Nanobody against an Smr/MutS family protein: how edits change the interface

Glu21 is the most distinctive residue of this site: an acidic side chain on a target helix, within reach of both a binder tyrosine and a binder arginine. It belongs to an Smr/MutS family protein from Oscillospiraceae, and the sequence used here may be only one domain of it. All structures and outcomes below are computed, not measured, and any effect on binding would need confirmation by experiment.

Target sequence: MRFKREGPVAVVDLHGVYEREARMLLEGWLNQAPEEVQELRVIHGYQRGTVLRDMVREEFAHPRVAVVLPSLNPGETRLLLRNPGKEKRTGPQTHGKKRGR

The binder is a nanobody, numbered sequentially along the chain shown.

Starting nanobody: QVQLQESGGGLVQAGGSLRLSCAASGSTSLIEVTGWYRQAPGKQRELVAVIFDETTGYADSVKGRFTISRDNAKNTVYLQMDSLRPEDTAVYYCNARLKGPLPIDYWGQGTQVTVSS

Backbone model:
Amino acid sequence: MRFKREGPVAVVDLHGVYEREARMLLEGWLNQAPEEVQELRVIHGYQRGTVLRDMVREEFAHPRVAVVLPSLNPGETRLLLRNPGKEKRTGPQTHGKKRGR
Amino acid sequence: QVQLQESGGGLVQAGGSLRLSCAASGSTSLIEVTGWYRQAPGKQRELVAVIFDETTGYADSVKGRFTISRDNAKNTVYLQMDSLRPEDTAVYYCNARLKGPLPIDYWGQGTQVTVSS
Repeated sequence: MRFKREGPVAVVDLHGVYEREARMLLEGWLNQAPEEVQELRVIHGYQRGTVLRDMVREEFAHPRVAVVLPSLNPGETRLLLRNPGKEKRTGPQTHGKKRGR
Repeated sequence: QVQLQESGGGLVQAGGSLRLSCAASGSTSLIEVTGWYRQAPGKQRELVAVIFDETTGYADSVKGRFTISRDNAKNTVYLQMDSLRPEDTAVYYCNARLKGPLPIDYWGQGTQVTVSS
């Protein structure tokens, strides 16, 4: 699976990843997502089962996710992200987190 | 084929630290997702930490205390475990999944971590 970023849009390909791993990776990525990223496109597939799709579209919740939109591609879901604002957890003032990112 | 070998387990006092290593050999360029699982006596094996590319994820029970990392030059994934608690006592297993149309899992043999109070 791959994580790629092109400006304000990031893409993650999670097809073939077990649901529990995918949920944990999505949460981890969103916890550290740069403020400038406005959309995460999640590739989850649909033909070999819908467990990932259903998790992403119906079960997954995270403070950075404002809107969950199905894509025209049934194996993809778009997560529109909200800015974290001024909160200490992920605010702009912490952009250079202790790991130097 | 991939072979995984864990090391770094042992007995440690509560509040202490250990670093687990998972060294991979064989067709390691195909490894896509690597994770650490643990199994305490009488419990089901649970996912503790996962790494895929540069993204990491953690179980709630270990967030802020455990850190997964990878050294691609050494084909080794680490689990740094800090502020250890007795409830972290378990056999820790490394798991690697290969990229490709069929997800194939490889498991290490496990390393025992025992945290005494």

In the starting model, the binder's Tyr37 hydrogen-bonds to target Glu21 and its Arg97, in CDR3, forms a salt bridge with the same residue while packing against target Tyr18. Asp105, also in CDR3, hydrogen-bonds to Tyr18. CDR2 covers the greasier side: Val50 lies on Met24 and Leu25, Phe52 on Met1, Arg2, Phe3 and Leu25, and Thr55 on Phe3, Leu25 and Trp29. At the edge, framework Lys63 pairs with target Glu27, while Asp60 sits near that same acid as a like charge. Each variant below is compared with the baseline, the best design so far, which at first is this starting nanobody.

Variant 1. The edits are aspartate in place of Glu32, in CDR1, and isoleucine in place of Leu102, in CDR3. The variant comes out level with the baseline in the prediction, so the baseline stays. Glu32 only grazes target Met1, whereas Asp32 forms a salt bridge with Arg2. Leu102 has no steady contact, and Ile102 adds just a light touch on Arg48. Asp53 now also packs against Met1. These look like gains, yet the ranking does not move, and the contacts do not explain why.

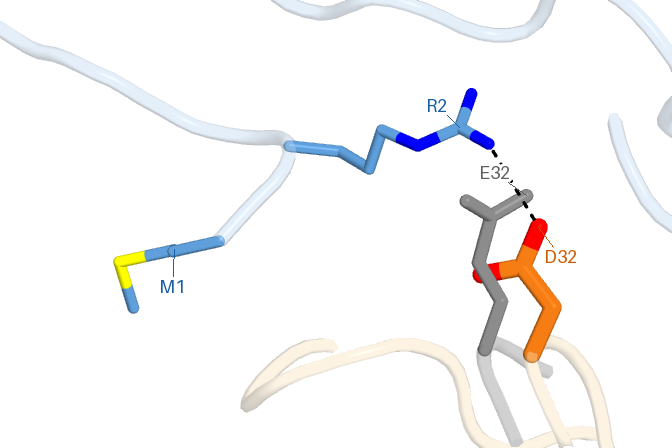
Aspartate in place of Glu32, drawn with target Met1 and Arg2; the old side chain is gray, the new one orange and the target's residues blue. Dashes in these pictures mark polar contacts in a single prediction; a bond that most other predictions lack is treated as absent in the text.

Variant 2. Glutamate in place of Asp53, in CDR2, is combined with asparagine in place of Asp105, in CDR3. This ranks far worse, and the baseline is unchanged. In the baseline, Asp53 lightly touches Met1, Arg2 and Phe3, while Asp105 packs on Tyr18 and hydrogen-bonds to it. The model finds no reliable placement for the variant, so no new contacts can be read. One edit lengthens an acid and the other removes a charge; which does the harm is not separated.

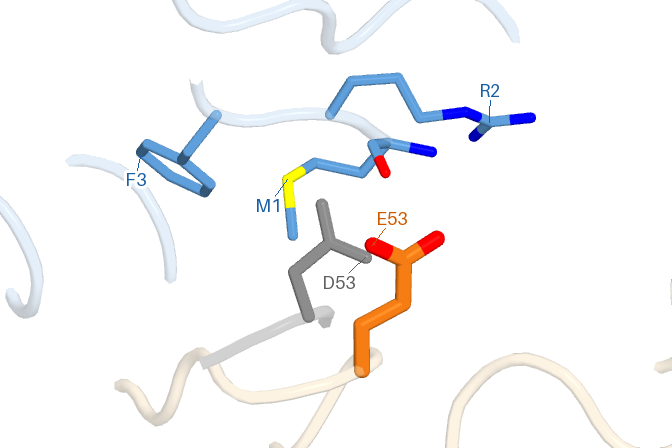
Glutamate in place of Asp53, with target Met1, Arg2 and Phe3.

Variant 3. Here lysine takes the place of Thr55, in CDR2, and glycine the place of Pro103, in CDR3. The variant comes out behind in the prediction, and the baseline stays. Thr55 is a small side chain resting on Phe3, Leu25 and Trp29; Pro103 has no steady contact with the target. The variant's own position is too uncertain to interpret. A plausible reason is that a long, charged lysine is poorly suited to such a hydrophobic patch, though the glycine edit may contribute.

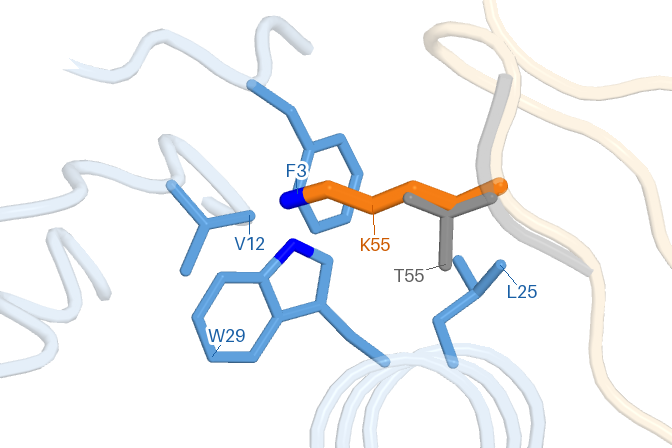
Lysine in place of Thr55, laid onto the earlier design's pose, with target Phe3, Val12, Leu25 and Trp29.

Variant 4. The edits are isoleucine in place of Val33, in CDR1, and histidine in place of Lys99, in CDR3. This one ranks better and becomes the new baseline. Val33 only skims Val17 and Glu21, while Ile33 packs properly against Glu21. Lys99 makes no steady contact, and His99 adds a faint one to Arg2. The extra bulk of isoleucine may help by covering more of the target, but the two edits arrive together and the gain cannot be assigned to either.

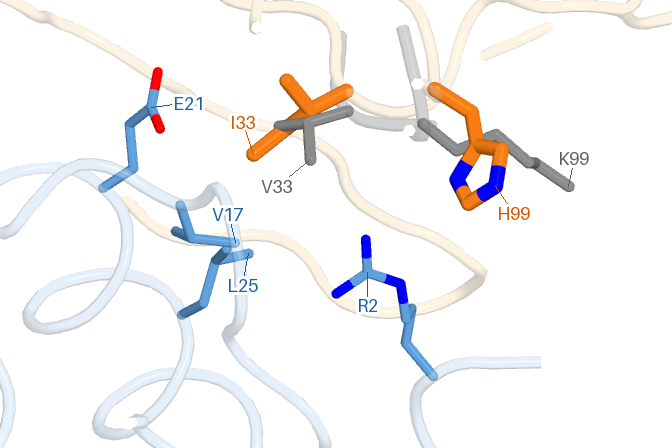
Isoleucine in place of Val33 and histidine in place of Lys99, with target Arg2, Val17, Glu21 and Leu25.

Variant 5. Glycine replaces Glu32, in CDR1, and serine replaces Gly57, in CDR2. The result is far worse in the ranking, so the baseline from variant 4 is kept. In that baseline Glu32 has a salt bridge with Arg2; Gly32 has no side chain to make one. Ser57 does gain packing on Met24 and a hydrogen bond to its backbone, where Gly57 merely brushes Met24 and Leu25. Elsewhere, Phe52 trades Val17 for Leu14, and Lys63 loses its salt bridge with Glu27. The lost charge pairing is a likely part of the cost, and the new serine contacts do not make up for it.

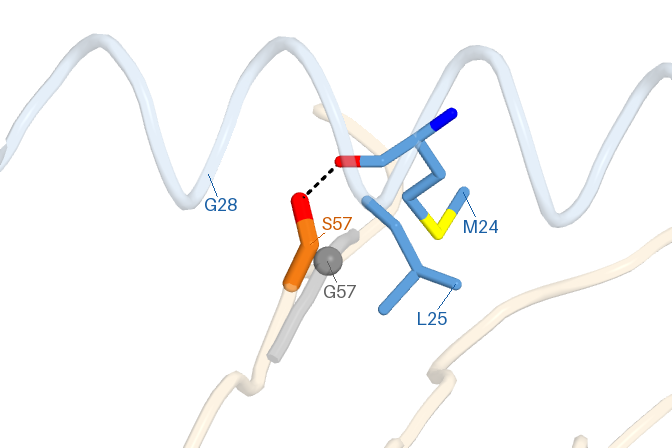
Serine in place of Gly57, with target Met24, Leu25 and Gly28.

Variant 6. Both edits fall in CDR2: leucine in place of Phe52 and arginine in place of Asp53. The variant comes out ahead in the prediction and is the new baseline. Leu52 keeps the packing on Arg2, Phe3 and Leu25 but gives up Val17. Asp53 packs on Met1 and hydrogen-bonds to the backbone of Arg2 and Phe3; Arg53 gives that up and packs on Phe3 instead. On paper more is lost than gained, so the contacts leave the improvement unexplained.

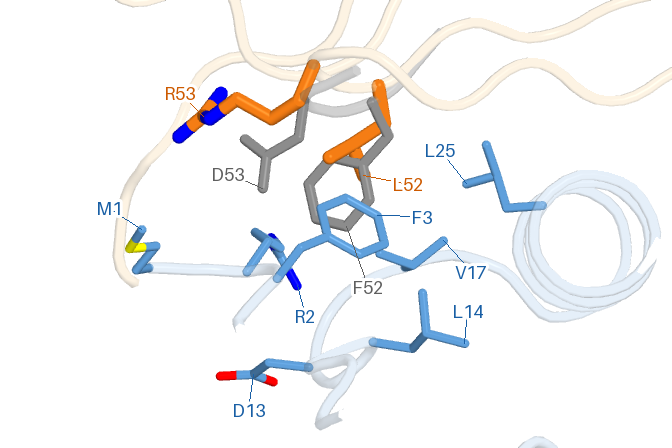
Leucine in place of Phe52 and arginine in place of Asp53, with target Met1, Arg2, Phe3, Asp13, Leu14, Val17 and Leu25.

Variant 7. Aspartate goes in place of Glu32, in CDR1, and aspartate also in place of Arg53, in CDR2, which restores the starting residue there. The variant ranks better and is carried forward. Asp32 keeps the salt bridge with Arg2 and packs on it as well. Asp53 recovers Met1 and the hydrogen bonds to the backbone of Arg2 and Phe3, while Leu52 loses its packing on Phe3. Acidic side chains plausibly suit the neighborhood of a positive Arg2 better than another arginine does. The baseline now differs from the start by Asp32, Ile33, Leu52 and His99.

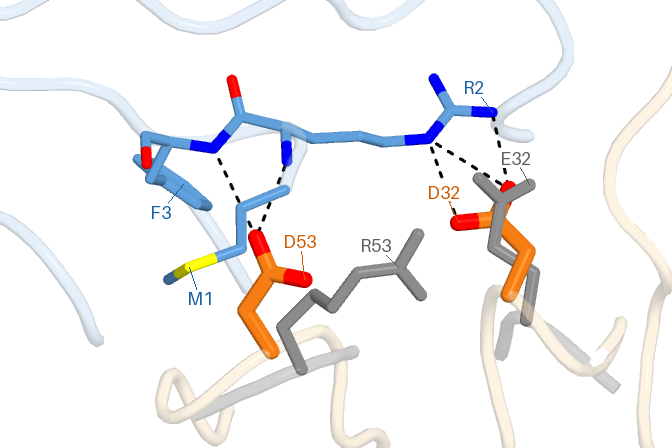
Aspartate in place of Arg53 and aspartate in place of Glu32, with target Met1, Arg2 and Phe3.

Variant 8. The edits are tyrosine in place of Asp32, in CDR1, and histidine in place of Arg97, in CDR3. It ranks worse, and the baseline holds. Tyr32 still packs on Arg2 and gains a hydrogen bond to the backbone of His15, but the salt bridge is gone. His97 packs on Tyr18 and Glu21 and hydrogen-bonds to Glu21, again in place of a salt bridge. Ile33 shifts from Glu21 toward Val17 and Leu25, and Asp53 loses Met1. Exchanging charge pairs for neutral contacts may be what costs the variant.

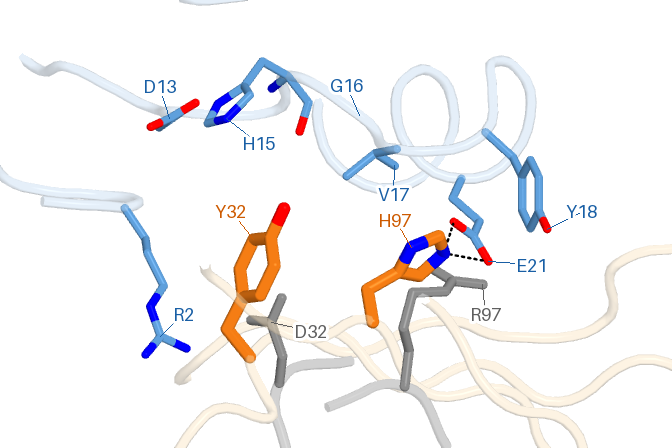
Histidine in place of Arg97 and tyrosine in place of Asp32, with target Arg2, Asp13, His15, Gly16, Val17, Tyr18 and Glu21.

Variant 9. Proline replaces Leu52 and lysine replaces Tyr58, both in CDR2. The prediction puts this variant far behind, and the baseline does not change. Leu52 packs on Arg2 and Leu25, while Tyr58 only grazes Met24. With the edits in place, the binder cannot be positioned with any confidence. Proline is a smaller, more rigid residue than leucine and may disturb the loop, but the lysine edit could matter too.

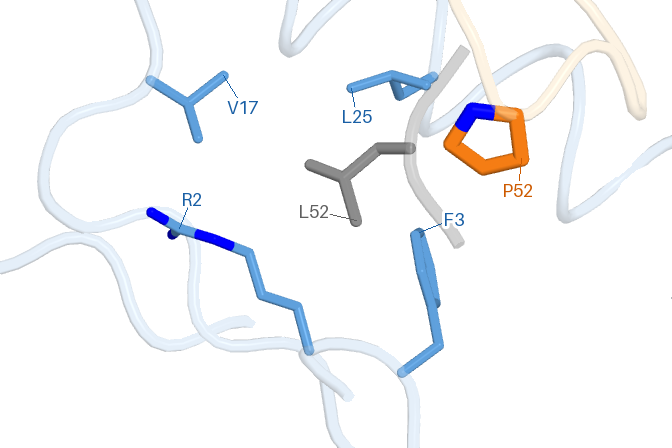
Proline in place of Leu52, laid onto the earlier design's pose, with target Arg2, Phe3, Val17 and Leu25.

Variant 10. Valine is placed at Ile33, in CDR1, and asparagine in place of Arg97, in CDR3. The pair comes out behind in the prediction; the baseline remains. Val33 actually touches more of the target than Ile33, reaching Val17 and Leu25 besides Glu21. Asn97 keeps a hydrogen bond to Glu21 but loses both the salt bridge and the packing on Tyr18. Asp53 also leaves Met1, and Lys63 leaves Glu27. The missing positive charge opposite Glu21 is a reasonable suspect, since the valine contacts alone do not look poorer.

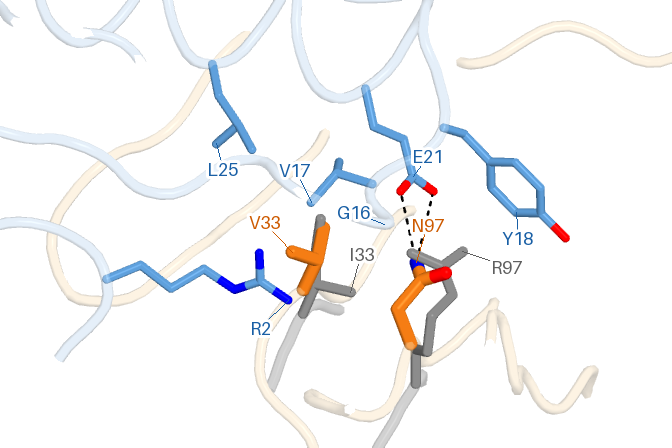
Valine in place of Ile33 and asparagine in place of Arg97, with target Arg2, Gly16, Val17, Tyr18, Glu21 and Leu25.

Variant 11. The edits put valine in place of Asp53, in CDR2, and isoleucine in place of Arg97, in CDR3. This ranks far worse, leaving the baseline as it is. Asp53 supplies the Met1 packing and the hydrogen bonds to the backbone of Arg2 and Phe3; Arg97 supplies the Glu21 salt bridge and the Tyr18 packing. No trustworthy arrangement emerges for the variant. Both edits swap a charged side chain for a greasy one that cannot form such polar contacts, which probably weakens the predicted interface.

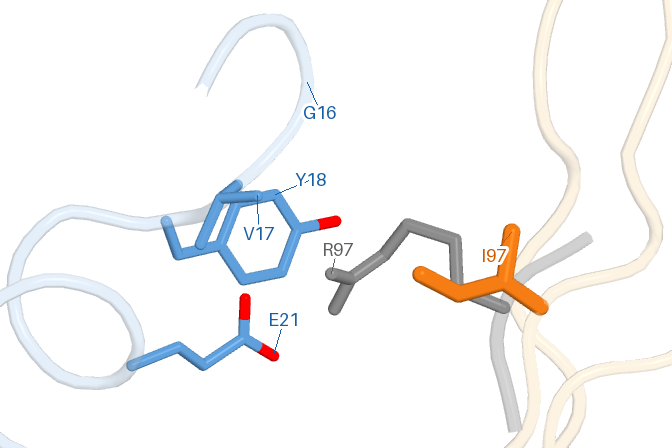
Isoleucine in place of Arg97, laid onto the earlier design's pose, with target Gly16, Val17, Tyr18 and Glu21.

Variant 12. Phenylalanine returns in place of Leu52, in CDR2, alongside tyrosine in place of Arg97, in CDR3. The variant ranks worse, and the baseline stands. Tyr97 is well occupied: it packs on Val17, Tyr18 and Glu21 and hydrogen-bonds to Glu21 and to the backbone of Tyr18. The backbones of Gly100 and Pro101 add hydrogen bonds to the His15 backbone and to Arg48. Against that, Phe52 keeps Leu25 but drops Arg2, Thr55 loses Phe3, and the Arg97 salt bridge disappears. That lost charge pair may outweigh the new contacts, though the phenylalanine edit clouds the reading.

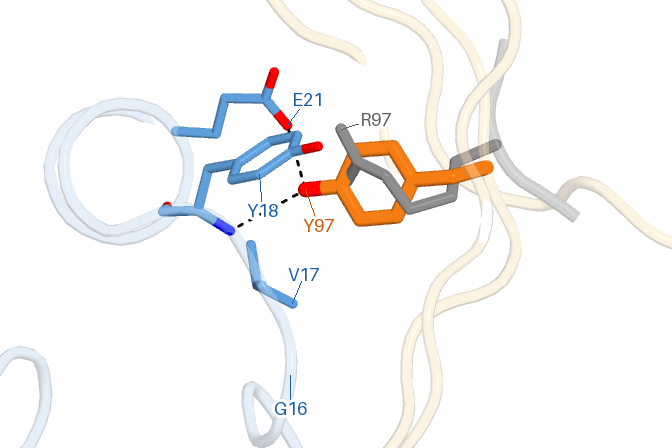
Tyrosine in place of Arg97, with target Gly16, Val17, Tyr18 and Glu21.

Variant 13. CDR2 takes both edits, phenylalanine in place of Leu52 and arginine in place of Asp53. It falls far behind in the prediction, so the baseline is retained. Phe52 packs on Met1 and Leu25 but no longer on Arg2. Arg53 has only a glancing touch on Arg2 and Phe3, where Asp53 holds Met1 and the backbone hydrogen bonds. Placing a positive side chain close to Arg2 is a likely disadvantage, with the share due to Phe52 unknown.

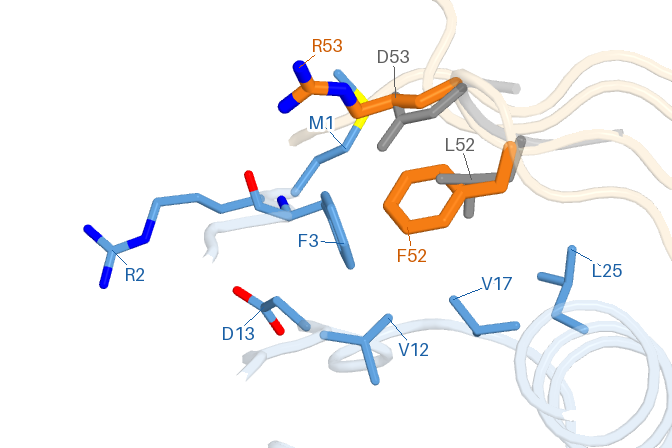
Phenylalanine in place of Leu52 and arginine in place of Asp53, with target Met1, Arg2, Phe3, Val12, Asp13, Val17 and Leu25.

Variant 14. Phenylalanine stands in place of Tyr58, in CDR2, and methionine in place of Asp105, in CDR3. The variant ranks far worse, and the baseline is untouched. Phe58 brushes Met24 just as Tyr58 does. Met105 still packs on Tyr18 but cannot keep the hydrogen bond through its side chain. Around it, Val50 loses Glu21, Asp53 loses its hydrogen bond to the Arg2 backbone, and Arg97 ends up near Arg2, a like charge. Losing the polar, acidic group at 105 is the more visible change, and a probable reason.

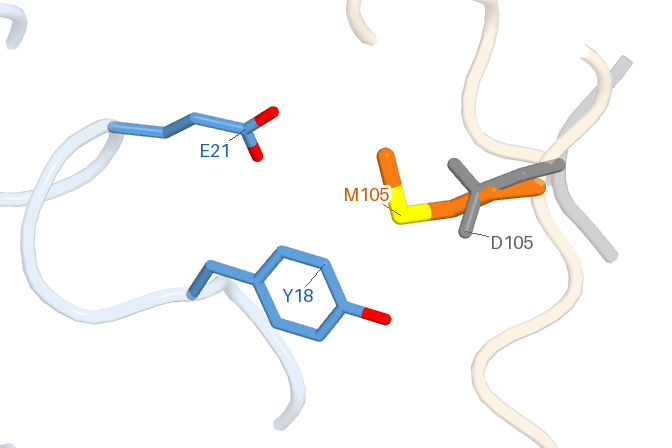
Methionine in place of Asp105, with target Tyr18 and Glu21.

Variant 15. Leucine replaces Gly57, in CDR2, and lysine replaces Arg97, in CDR3. It comes out far behind in the prediction, with no change of baseline. Gly57 lies lightly against Met24, and Arg97 has its usual Glu21 and Tyr18 contacts. The variant has no dependable modelled position. Lysine keeps the positive charge, so charge loss is not the explanation here; the added bulk at 57 may crowd the helix, but the edits are not separated.

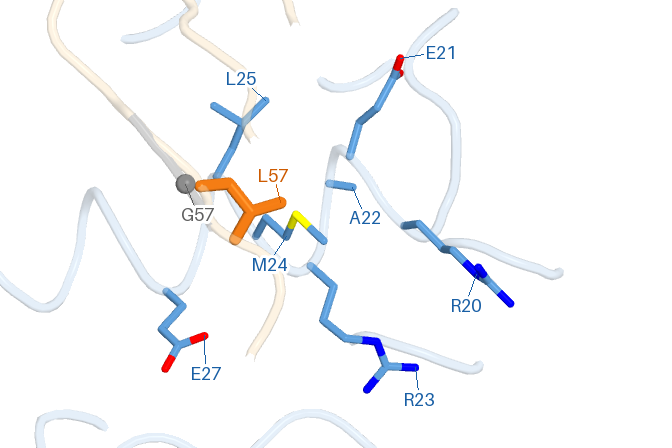
Leucine in place of Gly57, laid onto the earlier design's pose, with target Arg20, Glu21, Ala22, Arg23, Met24, Leu25 and Glu27.

Variant 16. The edits are isoleucine in place of Tyr58, in CDR2, and valine in place of Arg97, in CDR3. The ranking is far worse, and the baseline persists. Ile58 touches Met24 as faintly as Tyr58 does. Val97 still packs on Tyr18 but has no charge to offer Glu21, and that loss is the likeliest reason visible in the contacts. Ile33 also moves from Glu21 to Val17, and Asp53 loses its hydrogen bond to the Phe3 backbone.

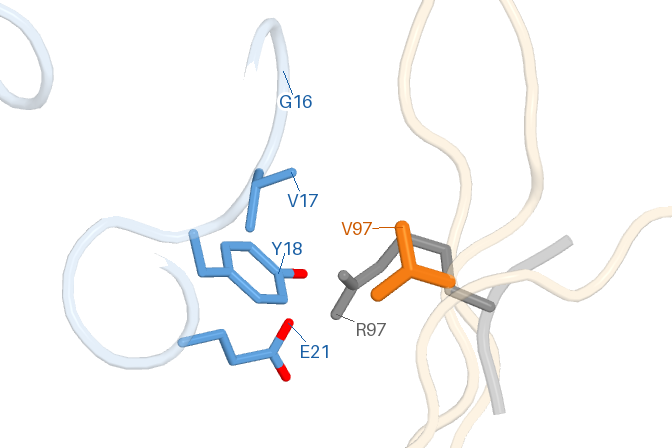
Valine in place of Arg97, with target Gly16, Val17, Tyr18 and Glu21.

Variant 17. Asparagine takes the place of Val50 and valine the place of Tyr58, both in CDR2. This variant ranks worse, and the baseline stays. Asn50 still packs on Met24 and Leu25 and gains a hydrogen bond to the Glu21 backbone; Val58 makes the same faint touch on Met24. Farther out, Leu47 loses Arg20, Lys63 loses its Glu27 salt bridge, and Asp105 no longer packs on Tyr18. A polar side chain may suit the Met24 and Leu25 surface less well than valine.

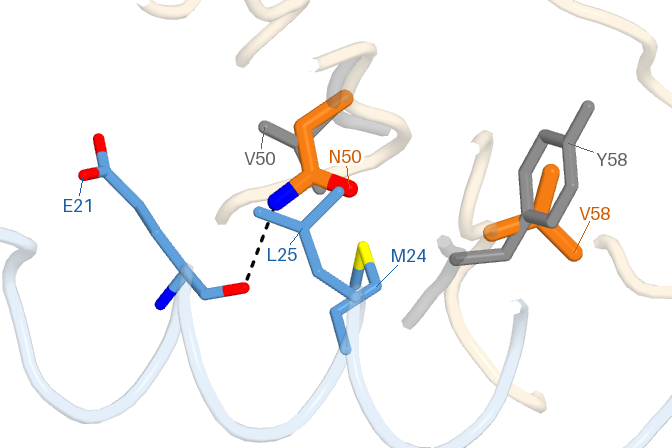
Asparagine in place of Val50 and valine in place of Tyr58, with target Glu21, Met24 and Leu25.

Variant 18. Glutamate goes in place of Val50 and proline in place of Thr56, again both in CDR2. The prediction ranks it far worse than the baseline, which is kept. Val50 packs on Glu21, Met24 and Leu25, and Thr56 lightly touches Met24 and Gly28. The variant yields no position worth interpreting. An acid at 50 would face hydrophobic residues and the like charge of Glu21, a plausible reason for the drop, although the proline edit may add to it.

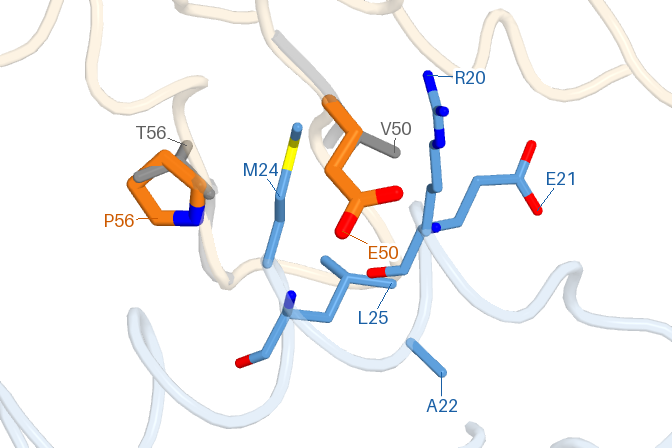
Glutamate in place of Val50 and proline in place of Thr56, laid onto the earlier design's pose, with target Arg20, Glu21, Ala22, Met24 and Leu25.

The overall best is therefore variant 7, which ranks far better than the starting nanobody and has a confidently modelled interface.

Best design: QVQLQESGGGLVQAGGSLRLSCAASGSTSLIDITGWYRQAPGKQRELVAVILDETTGYADSVKGRFTISRDNAKNTVYLQMDSLRPEDTAVYYCNARLHGPLPIDYWGQGTQVTVSS

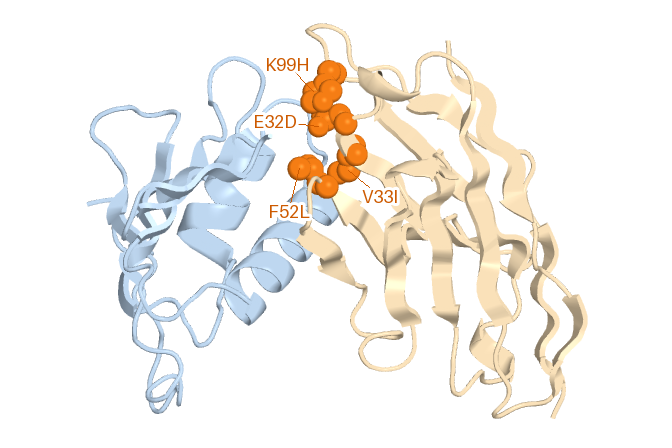
The whole final complex, with the target pale blue, the binder pale orange and the side chains that differ from the start as orange spheres.

What this target wants from a binder

The predictions favor a charged and polar rim around a compact hydrophobic center. Opposite Glu21 and Tyr18, arginine at 97 is the preferred choice: histidine, asparagine, tyrosine, isoleucine, valine and lysine all come out behind, though always with a second edit. Near Tyr18, aspartate at 105 is favored over asparagine and methionine, with the same caution. Around Arg2, an acid suits position 32, where glycine and tyrosine fare worse; aspartate and glutamate are not clearly separated. Aspartate also looks best at 53, although arginine there is part of one improvement before aspartate returns in another.

Toward Met24 and Leu25, position 50 wants a small hydrophobic side chain such as valine, not asparagine or glutamate. Leucine at 52 is favored over phenylalanine and proline, and isoleucine at 33 over valine, but no variant isolates these preferences. Threonine at 55 fits beside Phe3 and Trp29 better than lysine appears to, and glycine at 57 is safer than serine or leucine. Tyr58 is best left alone for now: every replacement sits in a losing pair, yet its contact is too slight to say why. Tyr37, Leu47 and Lys63 contribute modelled contacts but are never varied, so their importance is untested. Above all, the predictions advise against removing the charges that face Glu21 and Arg2, and against counting new contacts as proof of a better design.